Antibody side chains at the surface of a transglutaminase-like protein

The target is a transglutaminase-like domain-containing protein from Enterobacterales.

Target sequence: MKNLINDVATEARALLNGILADCDTDDTTGTCLFASLLLARLAHSKGLLAVIRGGDGKADGGLFTIHGGYGHYWCEISINDELHIVDISADQFGFEGVIVKSINEAEGWPRYIPGNQDVVNAGVEELFNHGY

Starting antibody Fv, with heavy chain (HC) and light chain (LC) each numbered sequentially: VH: QVQLVQSGAEVKKPGASVKVSCKASGYTFGNGKMNWVRQAPGQGLEWMGEIKIGEGTTYYDEKFQGRVTMTRDTSISTAYMELSRLRSDDTAVYYCARYYFSGYQLFLYWGQGTTVTVSS VL: DIQMTQSPSFLSASVGDRVTITCRASQSINKSLAWYQQKPEKAPKRLIYKASKLLSGVPSRFSGSGSGTEFTLTISSLQPEDFATYYCQQYKSKPRTFGQGTKLEIK

Computed backbone of the complex, before any changes:
Amino acid sequence: MKNLINDVATEARALLNGILADCDTDDTTGTCLFASLLLARLAHSKGLLAVIRGGDGKADGGLFTIHGGYGHYWCEISINDELHIVDISADQFGFEGVIVKSINEAEGWPRYIPGNQDVVNAGVEELFNHGY
Amino acid sequence: QVQLVQSGAEVKKPGASVKVSCKASGYTFGNGKMNWVRQAPGQGLEWMGEIKIGEGTTYYDEKFQGRVTMTRDTSISTAYMELSRLRSDDTAVYYCARYYFSGYQLFLYWGQGTTVTVSS
Amino acid sequence: DIQMTQSPSFLSASVGDRVTITCRASQSINKSLAWYQQKPEKAPKRLIYKASKLLSGVPSRFSGSGSGTEFTLTISSLQPEDFATYYCQQYKSKPRTFGQGTKLEIK
Repeated sequence: MKNLINDVATEARALLNGILADCDTDDTTGTCLFASLLLARLAHSKGLLAVIRGGDGKADGGLFTIHGGYGHYWCEISINDELHIVDISADQFGFEGVIVKSINEAEGWPRYIPGNQDVVNAGVEELFNHGY
Repeated sequence: QVQLVQSGAEVKKPGASVKVSCKASGYTFGNGKMNWVRQAPGQGLEWMGEIKIGEGTTYYDEKFQGRVTMTRDTSISTAYMELSRLRSDDTAVYYCARYYFSGYQLFLYWGQGTTVTVSS
Repeated sequence: DIQMTQSPSFLSASVGDRVTITCRASQSINKSLAWYQQKPEKAPKRLIYKASKLLSGVPSRFSGSGSGTEFTLTISSLQPEDFATYYCQQYKSKPRTFGQGTKLEIK
């Protein structure tokens, strides 16, 4: 079960790396919403339920480290009613490029606190509605 | 629509400082990099540096090191560029620019520019 | 720092012409090059990244090519709205650097 989610996360990170190789960025900074969307779409294509989460790193959720909170996006992916935190862009904060944590075993850093889902969903919609 | 809205034009004397703001609309400001680029009258584009909005870490072009400070306030989705010890050759339009995805492409979106005039 | 040199600095052409602008890097940047269009009193607009990849919404008459140190931007059939200044920009390393620009005027 965890192996399937790890495989999906690794594949999504490889796709992200391929896209980023064409762009003028030298790390995953600023990619977390797009990375989470890519991961969620790949997970859906494999029959997994995925929800994009995010927060501002302050009072409205986020990613937290021993150095403080950060605005970030990630996925929650479930299989057989087991929820996993999956993040393919935490290397921008000095962590591994692929993180898979069971929600029931989410000890240690980084810590993920979901923020206001309406704000997250609005951000996802804006990703699709950018003009030139 | 994603928009970057910069503060208004400034007129400064040599030796003063200027602080230009750049407010982003859209999803949370706390993830991404803000770039600052300037353009002197009739001249080309000059990259000044970048700030990682989440961490607050910066990288400055060597020619501005020691005079430029880039900061942000994520609570109001705003980045700042401050240039100190101004001289007449700092007269320029100052742009902020931020990357965002649309589809599978990474676009660079620009603010409208802020004119800074340094004269005695 | 990687220096970018454009040629020509100034170009005058007629509607319908094919125009080519070149950009030379002081050392190899592989394909880490972008092209920008800037109209008077406006912010620049990115047209092309990775030397040859058109951003969505950019007209297909624009094309880019090159790798290493030599790059070109081509407009296959010049239109009135293409009257602008064009910049190349490398993003292989920091600091990011731009070419000096090519001002394209319509005869």

All structures and binding outcomes here are computational predictions rather than measurements.

1. Computationally, the design carrying HC N31V binds unfavorably compared with the starting antibody, which remains the reference, our best design so far. In CDR-H1, the asparagine only grazes target G30, C32 and G71. The valine design cannot be placed reliably on the target, so contacts do not explain the loss.

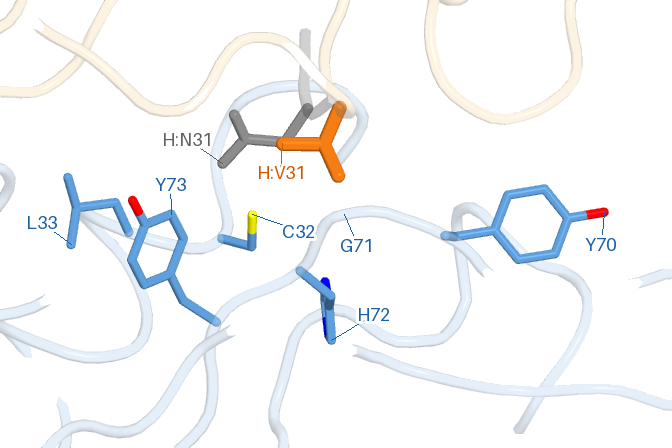
HC N31V laid onto the reference pose near target C32 and G71, with the old side chain gray, the new one orange and target residues blue. Each close-up shows one of several predicted models, with close polar atoms joined by dashes; the discussion ignores those that don't recur across predictions.

2. Introduced into the reference, HC E55L is a predicted improvement for binding. The CDR-H2 glutamate merely brushes target Y70 and Q92, whereas leucine rests against Y70 and F93. A nonpolar side chain likely suits these aromatic rings better than a charge that prefers water. HC N31 also gains a hydrogen bond to the target G71 backbone. This design becomes the reference.

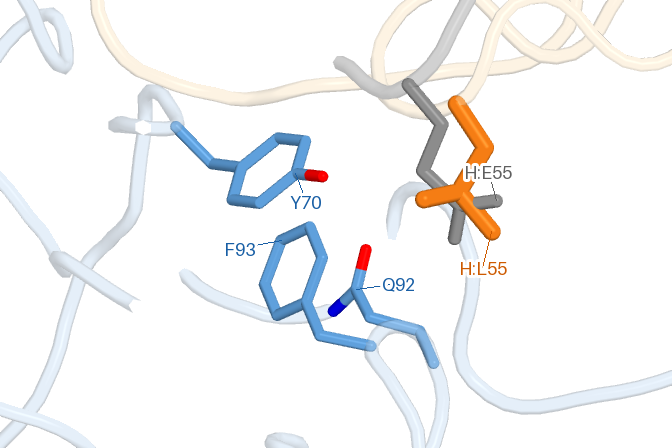
HC E55L beside target Y70, Q92 and F93.

3. Relative to the reference, HC Y27S is expected to bind about the same. This CDR-H1 tyrosine makes only glancing contact with target V119, and serine is similarly loose near Y73, V119 and E126. The ring apparently contributes little in this pose. The tyrosine stays.

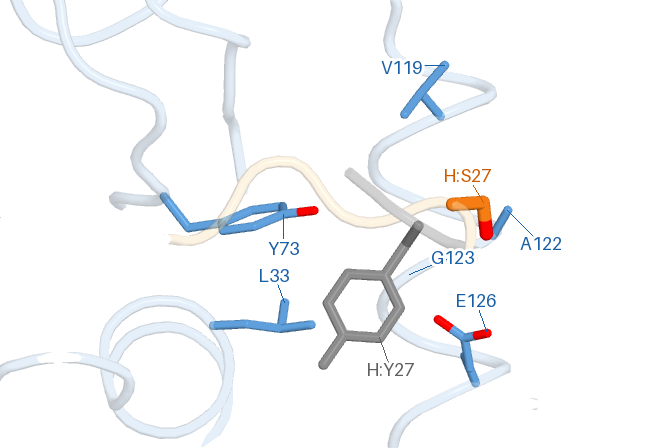
HC Y27S near target Y73, V119 and E126.

4. Swap in LC K94S and the antibody ends up a weaker predicted binder. The CDR-L3 lysine forms a salt bridge with target D26, while serine finds no lasting partner. HC K33 also shifts its salt bridge from target D26 to D27. Leaving D26 without these positive partners plausibly explains the cost, and the lysine is retained.

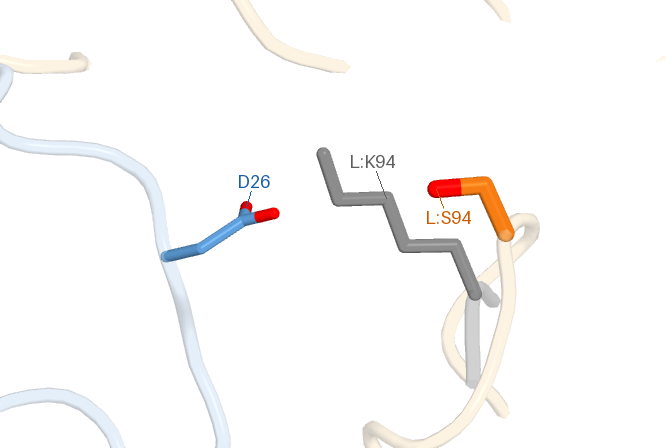
LC K94S with target D26.

5. For HC F101I, the computed effect on binding is unfavorable. The CDR-H3 phenylalanine nestles against target L20, C23, T31 and F34. Isoleucine keeps T31 and F34 but loses L20 and C23, suggesting that this patch needs reach as well as hydrophobicity. The reference is unchanged.

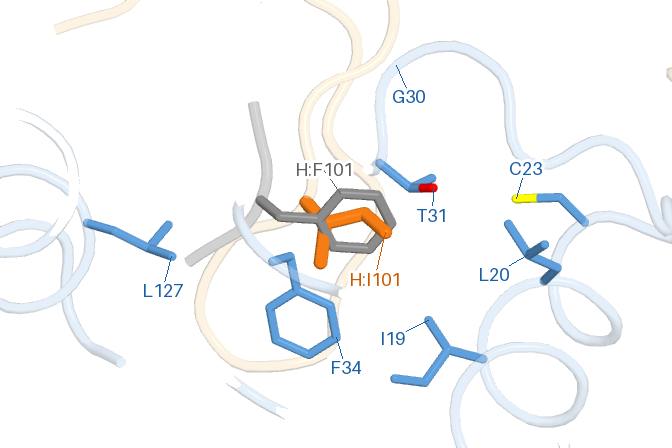
HC F101I among target L20, C23, T31 and F34.

6. Computationally, the design carrying HC F101H binds far less favorably than the reference and is set aside. Histidine, like isoleucine, keeps target T31 and F34 while losing L20 and C23. The larger penalty may come from placing polar ring nitrogens in a mostly nonpolar patch.

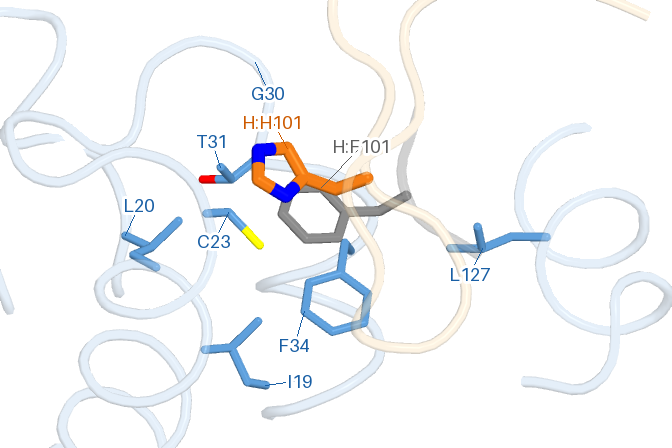
HC F101H among target L20, C23, T31 and F34.

7. Introduced into the reference, LC L55V is a neutral change for predicted binding. Neither side chain at this CDR-L2 position holds a contact with the target, so shortening it presumably costs little. The leucine stays.

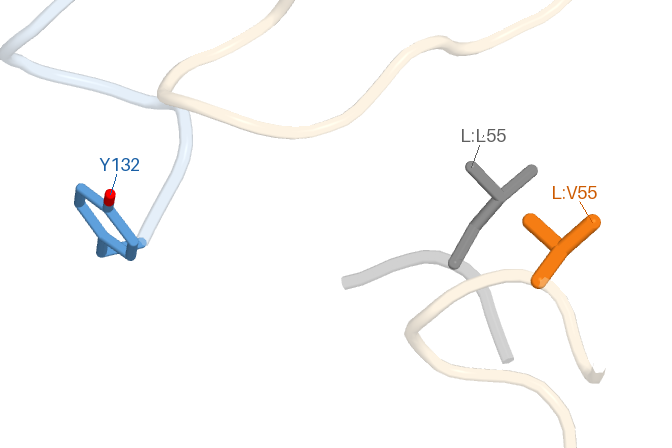
LC L55V with target Y132.

8. Relative to the reference, LC S56Y is predicted to bind far better. The CDR-L2 serine has no stable target partner, but tyrosine lies against target Y132. Its large ring probably spans a gap and buries surface that serine cannot reach. The gain comes even though LC R46 loses its salt bridge with target D24. This design becomes the reference, carrying HC E55L too.

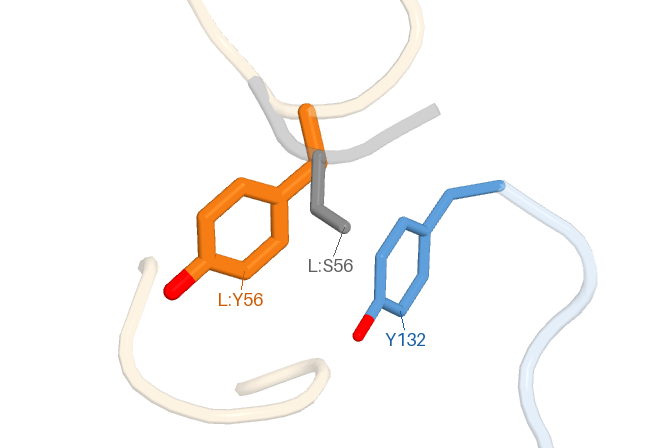
LC S56Y with target Y132.

9. Swap in HC Y104R and the modelled antibody ends up a much weaker binder. The CDR-H3 tyrosine contacts target F34 and hydrogen-bonds to R41. Arginine touches target I19 and F34 but loses that bond, and its positive charge may be unwelcome near R41. HC Y99 also lets go of target D24, and HC S102 of target H130. The reference stands.

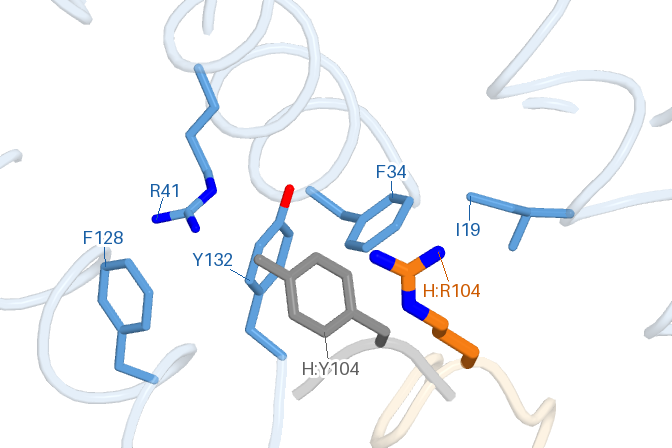
HC Y104R near target I19, F34 and R41.

10. For HC G26A + HC Y27W + LC Y49T, the predicted effect on binding is strongly unfavorable. Both CDR-H1 positions lose their faint contact with target E126. In the LC framework, threonine trades the tyrosine's packing against target D22 for a hydrogen bond to its backbone. HC F29 loses contact with target D60, and HC N31 its bond to target G71. CDR-H1 may be disturbed, but no single swap can be blamed, and none is kept.

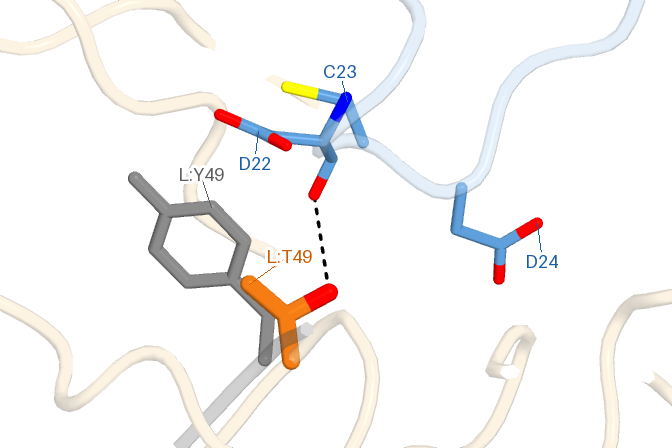
LC Y49T beside target D22, C23 and D24.

11. Computationally, the design carrying HC F107H binds comparably to the reference. The CDR-H3 phenylalanine leans on target Y132, and histidine gives up that contact. It seems dispensable, perhaps because LC Y56 also engages target Y132. The phenylalanine stays.

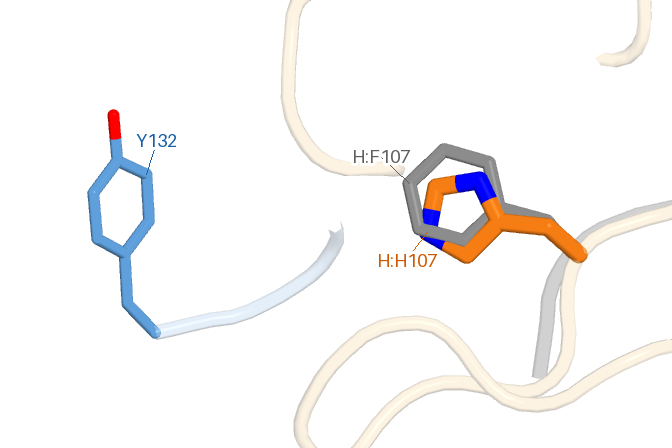
HC F107H with target Y132.

12. Introduced into the reference, HC S102I is predicted to be neutral for binding. The CDR-H3 serine touches target H130 and Y132, while isoleucine touches only H130. Elsewhere, HC Y104 regains target I19 and LC R46 its salt bridge with target D24, so gains and losses may cancel. The swap is not carried forward.

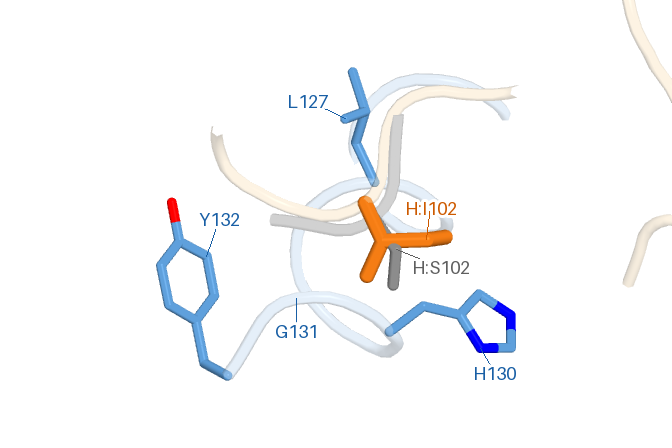
HC S102I near target H130 and Y132.

13. Relative to the reference, HC Y27E + HC F29R + LC Y91S is expected to bind better. Where HC Y27 only skims target E126, glutamate settles against L33, Y73 and G123, hydrogen-bonding to Y73 and, through its backbone, to E126. HC R29 keeps much of the phenylalanine's packing and adds salt bridges with target D56 and D60. In CDR-L3, LC S91 trades the tyrosine's packing and its bond to the target D22 backbone for a hydrogen bond to D24. This comparison cannot divide the credit, and all three swaps enter the reference.

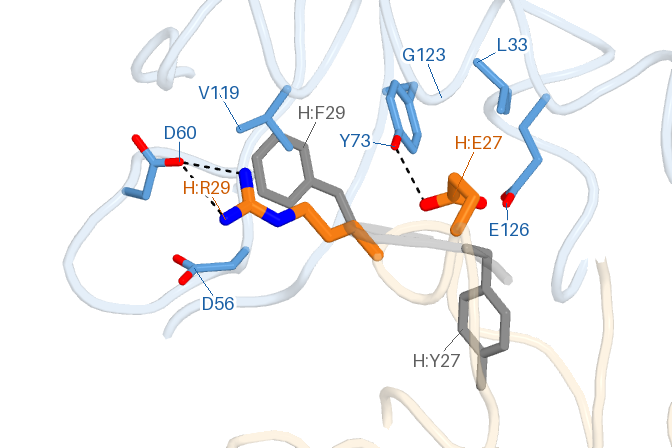
HC Y27E + HC F29R among target L33, D56, D60, Y73 and E126.

14. Swap in HC R29F and the antibody ends up weaker in predicted binding. This reversal isolates one of the preceding swaps. Phenylalanine still fits against target G55, D56, Y73 and V119 but cannot form salt bridges with D56 and D60. HC E27 also loses its hydrogen bonds to target Y73 and E126. Arginine probably both complements the acidic loop and helps position its neighbor, and it stays.

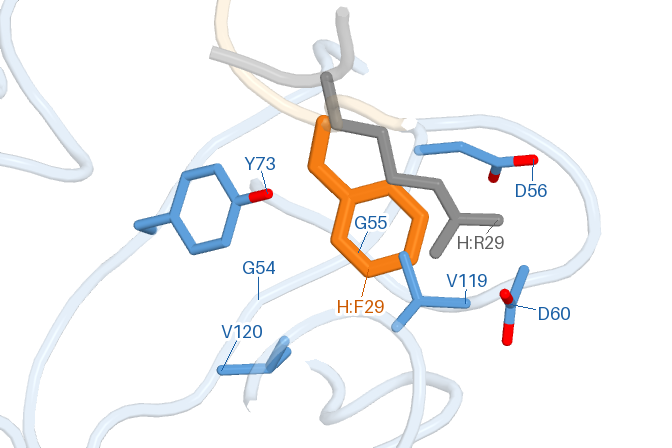
HC R29F among target D56, D60, Y73 and V119.

15. For HC F101D, the computed effect on binding is strongly unfavorable. Aspartate gives up target L20 and F34 and instead hydrogen-bonds to the backbone of T31, C32 and L33. The pose shifts, and HC E27 loses its packing against target L33 and Y73. The new bonds apparently cannot repay the lost nonpolar contact, so the phenylalanine remains.

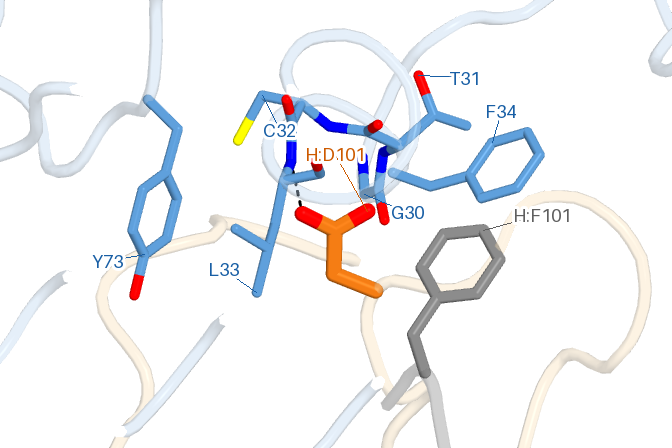
HC F101D near target T31, C32, L33 and F34, with the reference laid onto the new pose.

The best overall is design 13, which carries HC Y27E + HC F29R + HC E55L + LC S56Y + LC Y91S. Its interface is modelled with confidence, and it is predicted to bind far better than the start.

Final sequence: VH: QVQLVQSGAEVKKPGASVKVSCKASGETRGNGKMNWVRQAPGQGLEWMGEIKIGLGTTYYDEKFQGRVTMTRDTSISTAYMELSRLRSDDTAVYYCARYYFSGYQLFLYWGQGTTVTVSS VL: DIQMTQSPSFLSASVGDRVTITCRASQSINKSLAWYQQKPEKAPKRLIYKASKLLYGVPSRFSGSGSGTEFTLTISSLQPEDFATYYCQQSKSKPRTFGQGTKLEIK

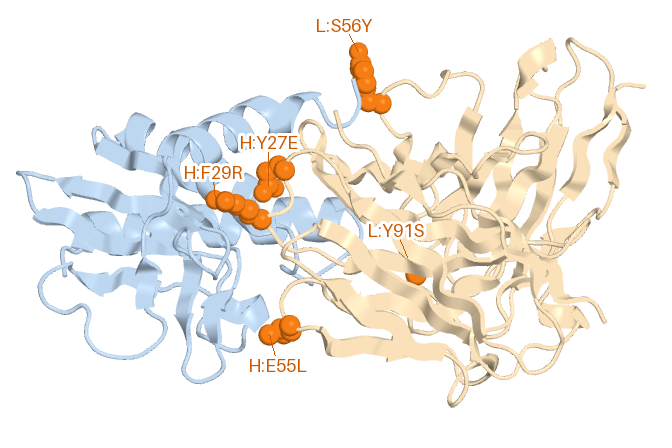
The final complex, with the target pale blue, the antibody pale orange and side chains that differ from the start as orange spheres.

Against this target, the predictions favor nonpolar and aromatic side chains on the hydrophobic patches: phenylalanine at HC 101 for target L20 and F34, leucine at HC 55 for target Y70 and F93, tyrosine at HC 104 for target F34, and tyrosine at LC 56 for target Y132. Near acidic residues they favor positive charge: arginine at HC 29 for target D56 and D60, and lysine at LC 94 for target D26. The evidence for both LC positions comes from earlier designs, as neither is among the final model's main contacts.

They also favor asparagine over valine at HC 31. Glutamate at HC 27 and serine at LC 91 supply hydrogen bonds, though their separate value is untested. The changes they most clearly disfavor are a smaller, polar or charged side chain at HC 101, arginine at HC 104, and the combination HC G26A + HC Y27W + LC Y49T.